Target: DUF493 domain-containing protein from Desulfovibrionaceae, possibly one domain of it: MNDCYEKLQQTLEQCESWPCDYCFKFIVPTPHLPVLLELFQGFEVSTRESANGRYTSITANASMEEATAVVAVYRQAATIPGVISL

Starting binder, a nanobody (VHH), with residues numbered sequentially along the chain: DVQLVESGGGSVQAGGSLRLSCAASGRISSIYLMAWFRQAPGKEREFVVAISWYNGLKSYADSVKGRFTISVDNAKDTVYLQMNSLKPEDTAVYYCAALERDNEDIDDFDYWGLGTQVTVSS

Folding the sequences together gives this model.
């Protein structure tokens, strides 16, 4: 069902060194922001509300231990209603 | 500047399929995200689906998951929306939109098409 993550994982597995600094970017309906932020506890996170306040963008930077950890963040984020993965 | 031109809209019976196209032209190298939105009469415009230009990740609204698929043809700079198992509630004007790398405001996408009408009859 989520075959797009296989392409991402294969691309990340070509990385020559881990841990790897990774920049996550998401856009989420603002009421669901707290749920998304739980995925990034301990990360360096910044947020910016959209002009109407209905959406919030998140930039989260972290040192990731392996490609599967990066994919897991995207898989968990995808369960949040209305989330857009950048 | 980027121009977006939608095509493929029309009328179909419930359970049918349509394929929308969005041809992008101009300075498309700055595009970070391509998306489809829709607006039914008397309702606010709502997000349908997006594809990240860089990593290929696709994001779907819950109401269309499993029925709609977004894809891109990089050789033609065209994004497609395959709509299957259409329902009367999918009736709307569908808009193609594009977001530049430095803009993260979904309420204010940088570029919009003029829209294409999709009508699903019961």
């Amino acid at each position: 069902m989520n075959d797009c993550y296989e392409k991402l994982q294969q691309t990340l597995e070509q990385c020559e060194s881990w841990p790897c600094d990774y920049c996550f970017k998401f856009i989420v309906p603002t009421p669901h922001l707290p749920v998304l932020l739980e995925l990034f506890q301990g990360f360096e996170v910044s947020t910016r509300e959209s002009a109407n306040g209905r959406y919030t963008s998140i930039t989260a930077n972290a040192s990731m231990e392996e490609a599967t950890a990066v994919v897991a963040v995207y898989r968990q984020a995808a369960t949040i209603p209305g989330v857009i993965s950048l | 500047d980027v121009q977006l031109v939608e095509s493929g809209g029309g009328s179909v019976q419930a359970g049918g399929s349509l394929r929308l196209s969005c041809a992008a032209s101009g300075r498309i190298s700055s595009i970070y995200l391509m998306a489809w939105f829709r607006q039914a009469p008397g309702k606010e415009r709502e997000f349908v689906v997006a594809i990240s230009w860089y990593n290929g990740l696709k994001s779907y609204a819950d109401s269309v998951k499993g029925r709609f698929t977004i894809s891109v043809d990089n050789a033609k700079d065209t994004v497609y929306l395959q709509m299957n198992s259409l329902k009367p509630e999918d009736t709307a004007v569908y808009y193609c939109a594009a977001l530049e790398r430095d803009n993260e405001d979904i309420d204010d996408f940088d570029y919009w098409g003029l829209g294409t009408q999709v009508t699903v009859s019961s």

The structures here, and the effects of every swap, were computed from predicted models of the binding interface; none was measured.

## Round 1: positions 57, 59 and 105

The first baseline was the starting design. The swaps were leucine 57 to isoleucine, serine 59 to glycine and aspartate 105 to serine. Together they made a poorer predicted binder, so the baseline stood. The binder's Leu57 had packed against the target's Cys4, Tyr5, Leu8, Tyr74 and Ser85. Its Ser59 had touched Ile84 and hydrogen-bonded to the backbone of Ser85, while Asp105 sat against Ser50 and Ala51. The variant gave no reliable pose. Glycine has no side chain to replace serine's hydrogen bond, which may be part of the reason.

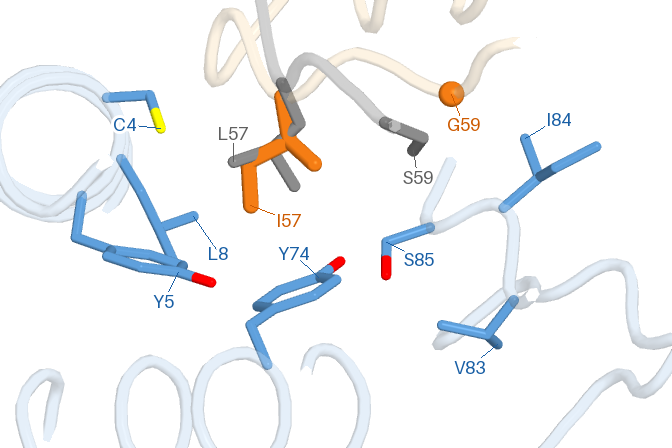
Leucine 57 to isoleucine and serine 59 to glycine, near target Tyr5, Leu8, Tyr74, Ile84 and Ser85; old side chains gray, new ones orange, target residues blue. Dashes in these pictures mark polar contacts in a single prediction; some don't hold up in repeat predictions, and the text doesn't count them.

## Round 2: positions 57 and 106

Leucine 57 to isoleucine was paired with isoleucine 106 to leucine. The pair ranked level with the baseline, which was kept. Ile57 still packed on the target's Tyr5, Leu8, Tyr74 and Ser85, losing only Cys4. Leu106, in CDR3, held the same three neighbors as before: Ile27, Tyr55 and Ile84. Each swap exchanged one nonpolar side chain for another of equal size, which probably explains the small effect.

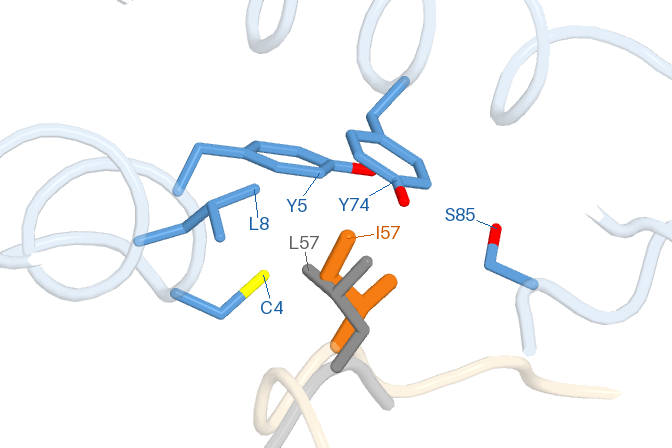
Leucine 57 to isoleucine, beside target Cys4, Tyr5, Leu8, Tyr74 and Ser85.

## Round 3: positions 55, 59 and 107

The swaps were asparagine 55 to lysine, serine 59 to aspartate and aspartate 107 to arginine. The modelled interface deteriorated and the baseline stayed. The binder's Asp107 had formed a salt bridge with the target's Arg54 and hydrogen bonds around Ser50 and Asn52. Asn55 had bonded to the backbone of Leu86. No dependable pose emerged for the variant. One likely factor is charge: an arginine at 107 would repel the target's own Arg54.

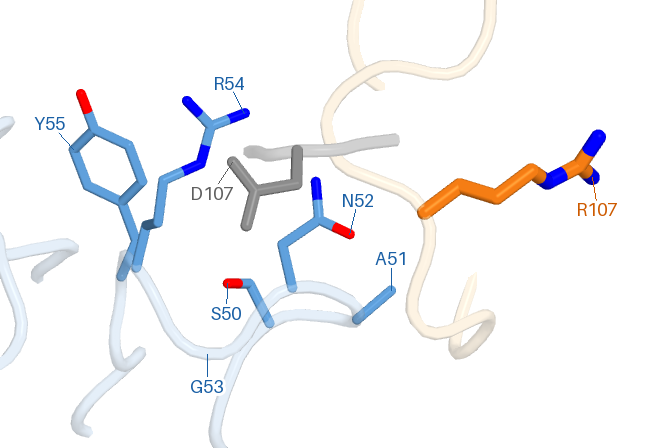
Aspartate 107 to arginine, laid onto the baseline's pose, near target Ser50, Asn52 and Arg54.

## Round 4: positions 50 and 99

Alanine 50 to leucine and leucine 99 to tyrosine were tried together. By the model, the result was less likely to bind, and neither swap was kept. Both positions lie at the edge of the contact: Ala50 had only brushed the target's Ile84, and Leu99 its Ile27. The variant's placement was too uncertain to read. Both new side chains are larger, so crowding is a possible cause, though the contacts do not show it.

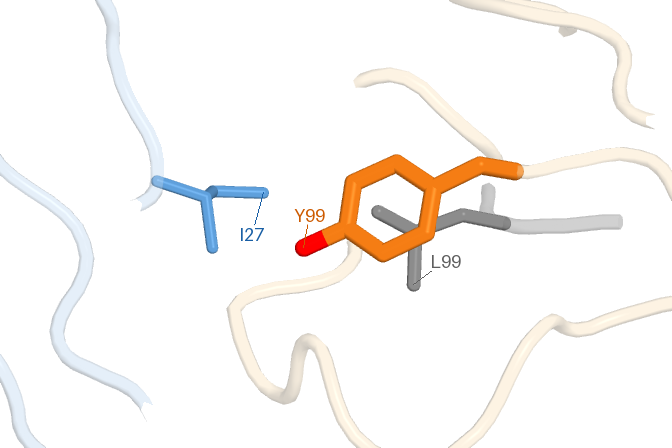
Leucine 99 to tyrosine, near target Ile27.

## Round 5: positions 33, 52 and 107

This round combined leucine 33 to isoleucine, serine 52 to lysine and aspartate 107 to threonine. It ranked lower, leaving the baseline unchanged. In the baseline, Leu33 packed on the target's Ile84 and Leu86, Ser52 also rested on Leu86, and Asp107 paired with Arg54. The variant's pose could not be trusted. Lysine 52 would set a positive charge beside nonpolar Leu86, a plausible part of the loss.

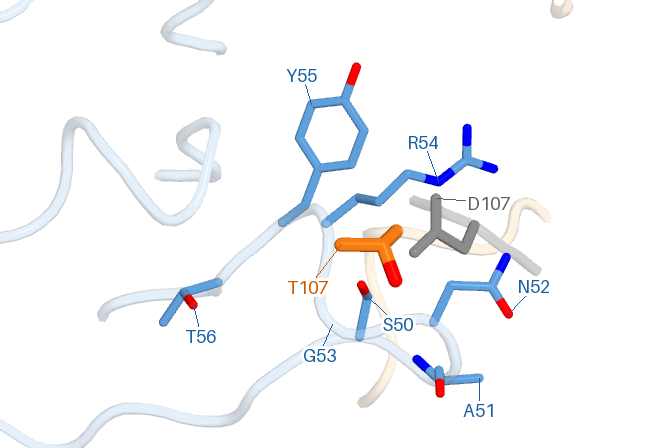
Aspartate 107 to threonine, laid onto the baseline's pose, near target Ser50, Asn52 and Arg54.

## Round 6: positions 33, 56 and 107

Leucine 33 to arginine, glycine 56 to tyrosine and aspartate 107 to glutamate came next. The set was expected to reduce affinity, and the baseline held. Gly56 had merely neared the target's Cys4, but Leu33 was packed between binder and target at Ile84 and Leu86. Again the model settled on no clear pose. A charged arginine is poorly suited to that nonpolar spot, which may have mattered more than glutamate 107, since that swap preserved the negative charge.

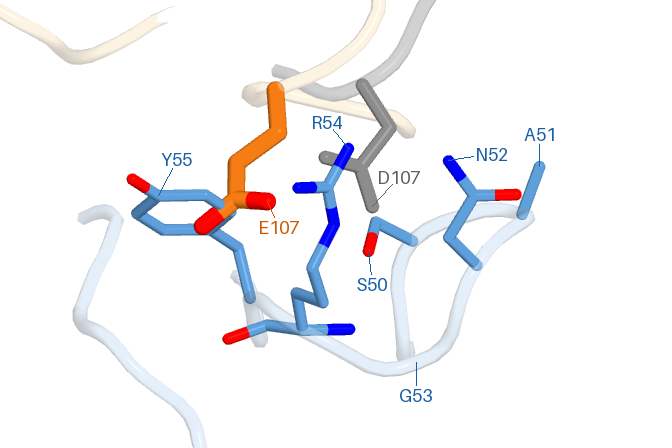
Aspartate 107 to glutamate, laid onto the baseline's pose, near target Ser50, Asn52 and Arg54.

## Round 7: positions 55 and 107

Asparagine 55 to methionine was joined by aspartate 107 to leucine. The ranking was essentially unchanged, so the baseline was retained. That is surprising on paper: Asn55 had a hydrogen bond to the backbone of the target's Leu86, and Asp107 had its salt bridge to Arg54, and neither new side chain can replace these. With no reliable pose for the variant, the contacts do not explain why the ranking held.

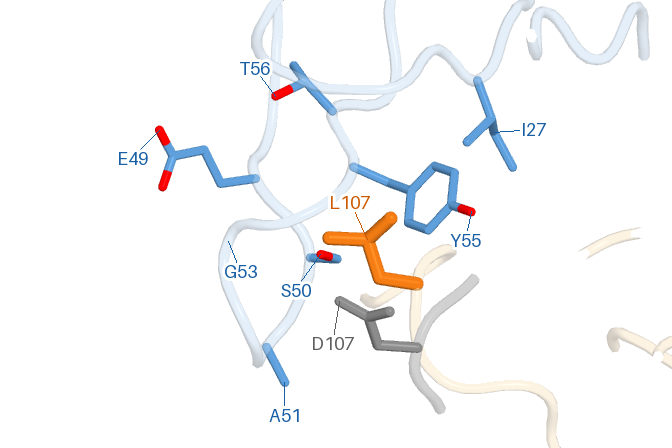
Aspartate 107 to leucine, laid onto the baseline's pose, near target Ile27, Ser50 and Tyr55.

## Round 8: positions 57 and 105

The swaps were leucine 57 to tyrosine and aspartate 105 to asparagine. The pair made a poorer predicted binder and was dropped. Leu57 had filled a mostly nonpolar site formed by the target's Cys4, Tyr5, Leu8, Tyr74 and Ser85, while Asp105 had hydrogen-bonded to the backbone of Ala51. The variant's pose was unreliable. Tyrosine is bulkier than leucine and carries a polar hydroxyl, so a poor fit at 57 is a reasonable guess.

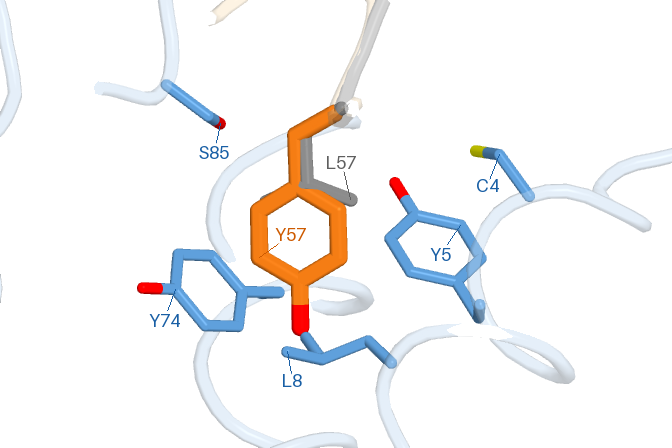
Leucine 57 to tyrosine, laid onto the baseline's pose, near target Cys4, Tyr5, Leu8, Tyr74 and Ser85.

## Round 9: positions 54, 57 and 104

Tyrosine 54 to arginine, leucine 57 to isoleucine and glutamate 104 to aspartate were combined. The modelled interface improved, and all three became part of the new baseline. Tyr54 had made no steady contact; the binder's Arg54 packed on the target's Leu86 and hydrogen-bonded to the backbones of Cys23 and Leu86. Asp104 kept the salt bridge to Lys25 and added one to Arg48. Asn55 also gained a hydrogen bond to Tyr74. The added polar and charged contacts probably helped, but no single swap can take the credit.

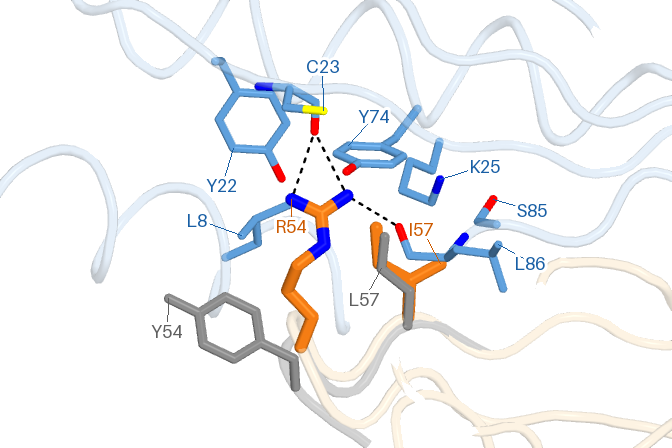
Tyrosine 54 to arginine and leucine 57 to isoleucine, near target Cys23, Tyr74, Ser85 and Leu86.

## Round 10: positions 55, 57 and 103

Against this new baseline came asparagine 55 to glycine, isoleucine 57 to asparagine and asparagine 103 to aspartate. The variant ranked far lower and was set aside. Asn55 had bonded to the target's Tyr74 and to the backbone of Leu86, and Ile57 had packed on Tyr5, Leu8, Tyr74 and Ser85. Asn103 was only near Arg48. No steady pose was found. Polar asparagine is a weak substitute for isoleucine among those largely nonpolar neighbors, a likely contributor.

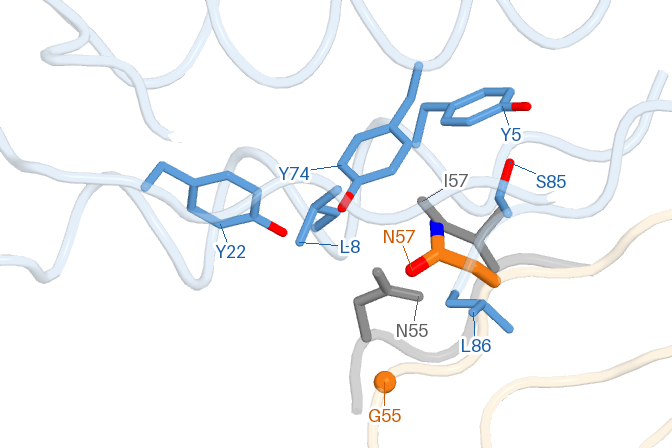
Isoleucine 57 to asparagine and asparagine 55 to glycine, laid onto the baseline's pose, near target Tyr5, Leu8, Tyr74 and Leu86.

## Round 11: positions 32, 55 and 106

Tyrosine 32 to serine, asparagine 55 to leucine and isoleucine 106 to leucine were made together. The trio ranked higher and was carried forward as the baseline. Ser32 gave up Tyr32's packing on the target's Lys25 and Leu86. Leu55 traded hydrogen bonds for packing on Leu8, Tyr74, Ser85 and Leu86, while Leu106 kept its neighbors. Ser59 gained a hydrogen bond to the backbone of Val83, though the binder's Arg54 lost its bond at Cys23. Leucine 55's nonpolar packing is a plausible source of the gain, but it was not tested alone.

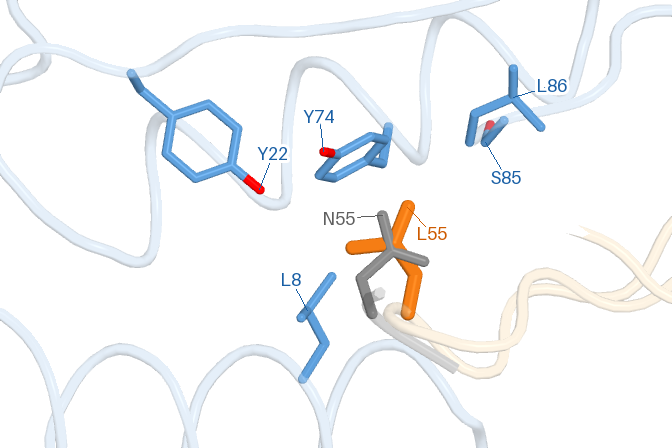
Asparagine 55 to leucine, near target Leu8, Tyr74, Ser85 and Leu86.

## Round 12: positions 54, 101 and 108

The swaps were arginine 54 to lysine, arginine 101 to aspartate and aspartate 108 to asparagine. By the model, binding was neither more nor less likely, and the baseline remained. Arg54 had hydrogen-bonded to the target's Tyr22 and the backbone of Leu86; Lys54 made no steady contact. Position 101 stayed near Lys25 without firm contact, and Asn108 only approached Ala51. Leu55 also lost its packing on Leu8. Why these losses cost so little is not clear from the contacts.

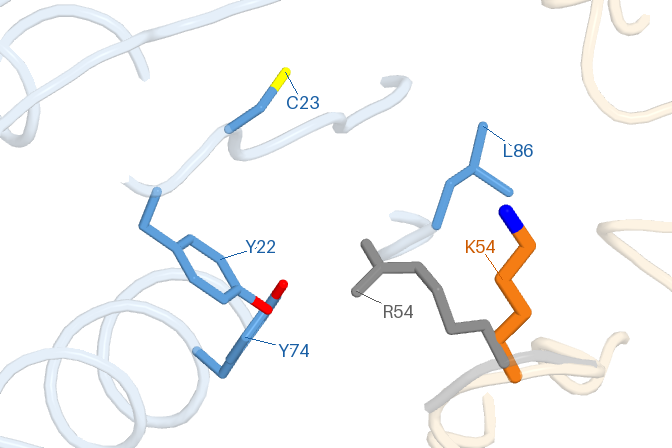
Arginine 54 to lysine, near target Tyr22, Cys23, Tyr74 and Leu86.

## Round 13: positions 54, 57 and 105

Arginine 54 to valine, isoleucine 57 to methionine and aspartate 105 to valine formed this round. The predicted interface deteriorated sharply, and the baseline was kept. Met57 still packed on the target's Tyr5, Tyr74 and Ser85, but Val54 touched nothing steadily. Val105 lost Asp105's contacts with Ser50 and Ala51, and the whole pose shifted. Asp104 lost its hydrogen bond to Ser57 as well. Valine's side chain cannot hydrogen-bond, which may account for some of the damage at 54 and 105.

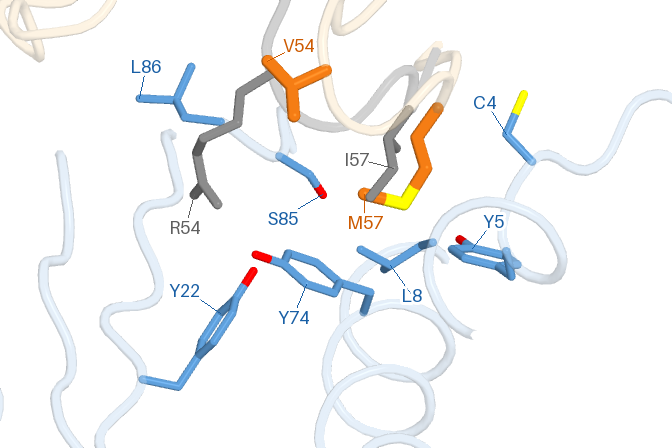
Isoleucine 57 to methionine and arginine 54 to valine, near target Tyr5, Tyr22, Tyr74 and Leu86.

## Round 14: positions 52, 54 and 100

Serine 52 to asparagine, arginine 54 to lysine and glutamate 100 to aspartate were tried. The combination was expected to reduce affinity, so nothing was adopted. Asn52 gained a hydrogen bond to the backbone of the target's Ser85, and Asp104 gained a salt bridge with Lys25. Against that, Lys54 lost Arg54's bonds, and Leu55 no longer packed on Ser85 or Leu86. Position 100 touched nothing before or after. The lost nonpolar packing may have outweighed the new polar contacts.

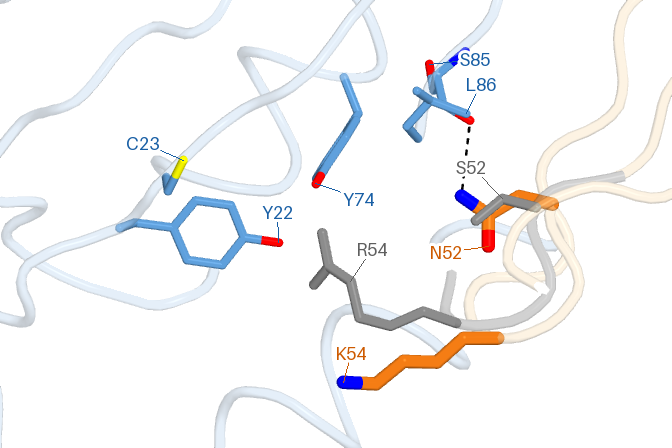
Arginine 54 to lysine and serine 52 to asparagine, near target Tyr22, Tyr74, Ser85 and Leu86.

## Round 15: positions 32, 52 and 105

This round held serine 32 to leucine, serine 52 to asparagine and aspartate 105 to tyrosine. It ranked far below the baseline, which stayed. Leu32 packed on the target's Leu86, and Asn52 again bonded to the backbone of Ser85. Tyr105, however, left Ser50 and Ala51 for Leu86. Leu33 lost Leu86, and Leu106 lost Ile27 and Tyr55. The large aromatic ring at 105 probably could not stand in for a small, charged aspartate.

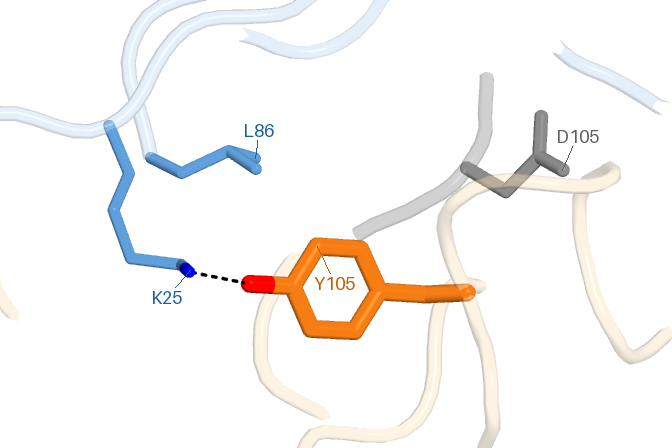
Aspartate 105 to tyrosine, with the old binder laid onto the new pose, near target Lys25 and Leu86.

## Round 16: positions 34 and 58

Methionine 34 to valine was paired with lysine 58 to proline. The pair was a better predicted binder, and both swaps entered the baseline. Neither old side chain had made steady contact with the target; Val34 made none either, and Pro58 only came near Cys4. Elsewhere, Asp107 gained a hydrogen bond to Asn52, while the framework's Phe47 lost its packing on Ile84. These modest changes do not fully explain the gain.

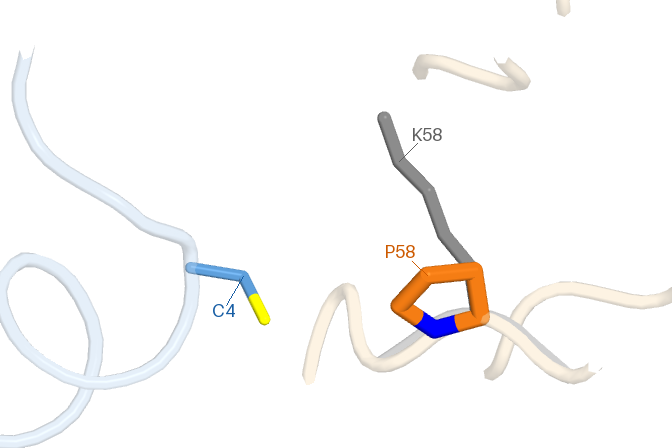
Lysine 58 to proline, near target Cys4.

## Round 17: positions 33, 54 and 104

The swaps were leucine 33 to phenylalanine, arginine 54 to isoleucine and aspartate 104 to methionine. The set was predicted to be much less likely to bind, and the baseline stood. Phe33 still packed on the target's Ile84 and Leu86, but Ile54 lost the hydrogen bond to the backbone of Leu86. Met104 lost everything Asp104 had held: salt bridges with Lys25 and Arg48, and contact with Ser57. An uncharged methionine cannot pair with those two positive residues, a likely reason for much of the drop.

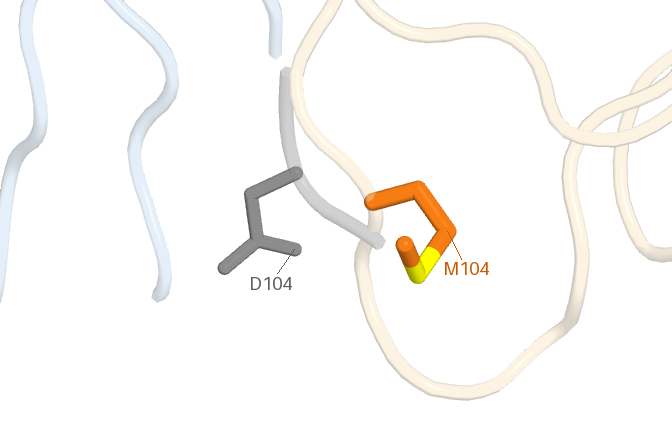
Aspartate 104 to methionine, with the old binder laid onto the new pose; no target residue lies close enough to be drawn.

## The best design

The baseline after round 16 was the best overall, and ranked far higher than the start. It carries serine 32, valine 34, arginine 54, leucine 55, isoleucine 57, proline 58, aspartate 104 and leucine 106.

Best design: DVQLVESGGGSVQAGGSLRLSCAASGRISSISLVAWFRQAPGKEREFVVAISWRLGIPSYADSVKGRFTISVDNAKDTVYLQMNSLKPEDTAVYYCAALERDNDDLDDFDYWGLGTQVTVSS

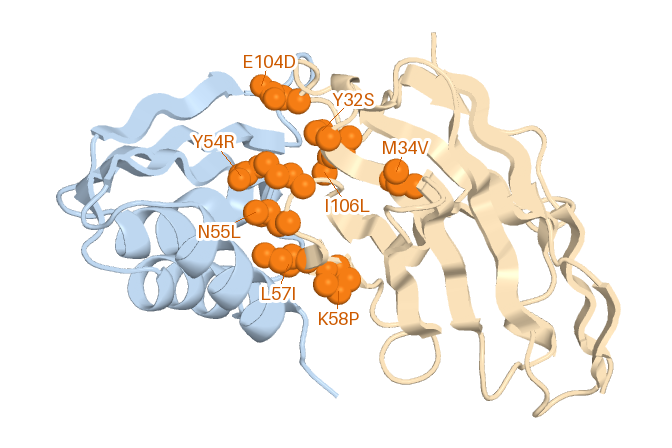
The whole complex of the best design, target pale blue and binder pale orange, with side chains that differ from the start as orange spheres.

## What this target wants from a binder

The predictions favor a nonpolar CDR2 surface against the target's Tyr5, Leu8, Tyr74 and Leu86. Leucine served well at 55, and leucine or isoleucine at 57; rounds with tyrosine, asparagine or methionine at 57 all ranked lower. Leucine 33 and a nonpolar residue at 106 extend this surface toward Ile84, Leu86, Ile27 and Tyr55.

CDR3 should bring negative charge to the target's Lys25 and Arg48, a role aspartate 104 filled. Aspartate 105 looks worth keeping, since serine, asparagine, valine and tyrosine there all appeared in losing rounds. Aspartate 107 can pair with the target's Arg54, and arginine there looks risky, but the case is looser: a round with leucine 107 ranked level.

At 54, arginine can reach the backbone of Leu86. Lysine gave mixed results, and the rounds with valine or isoleucine fell far. Serine 59 also seems best left alone, given its backbone hydrogen bond. Avoid charge at 33 and 52, where the neighbors are nonpolar. Because swaps were always tested in groups, each of these lessons is a lead to test singly.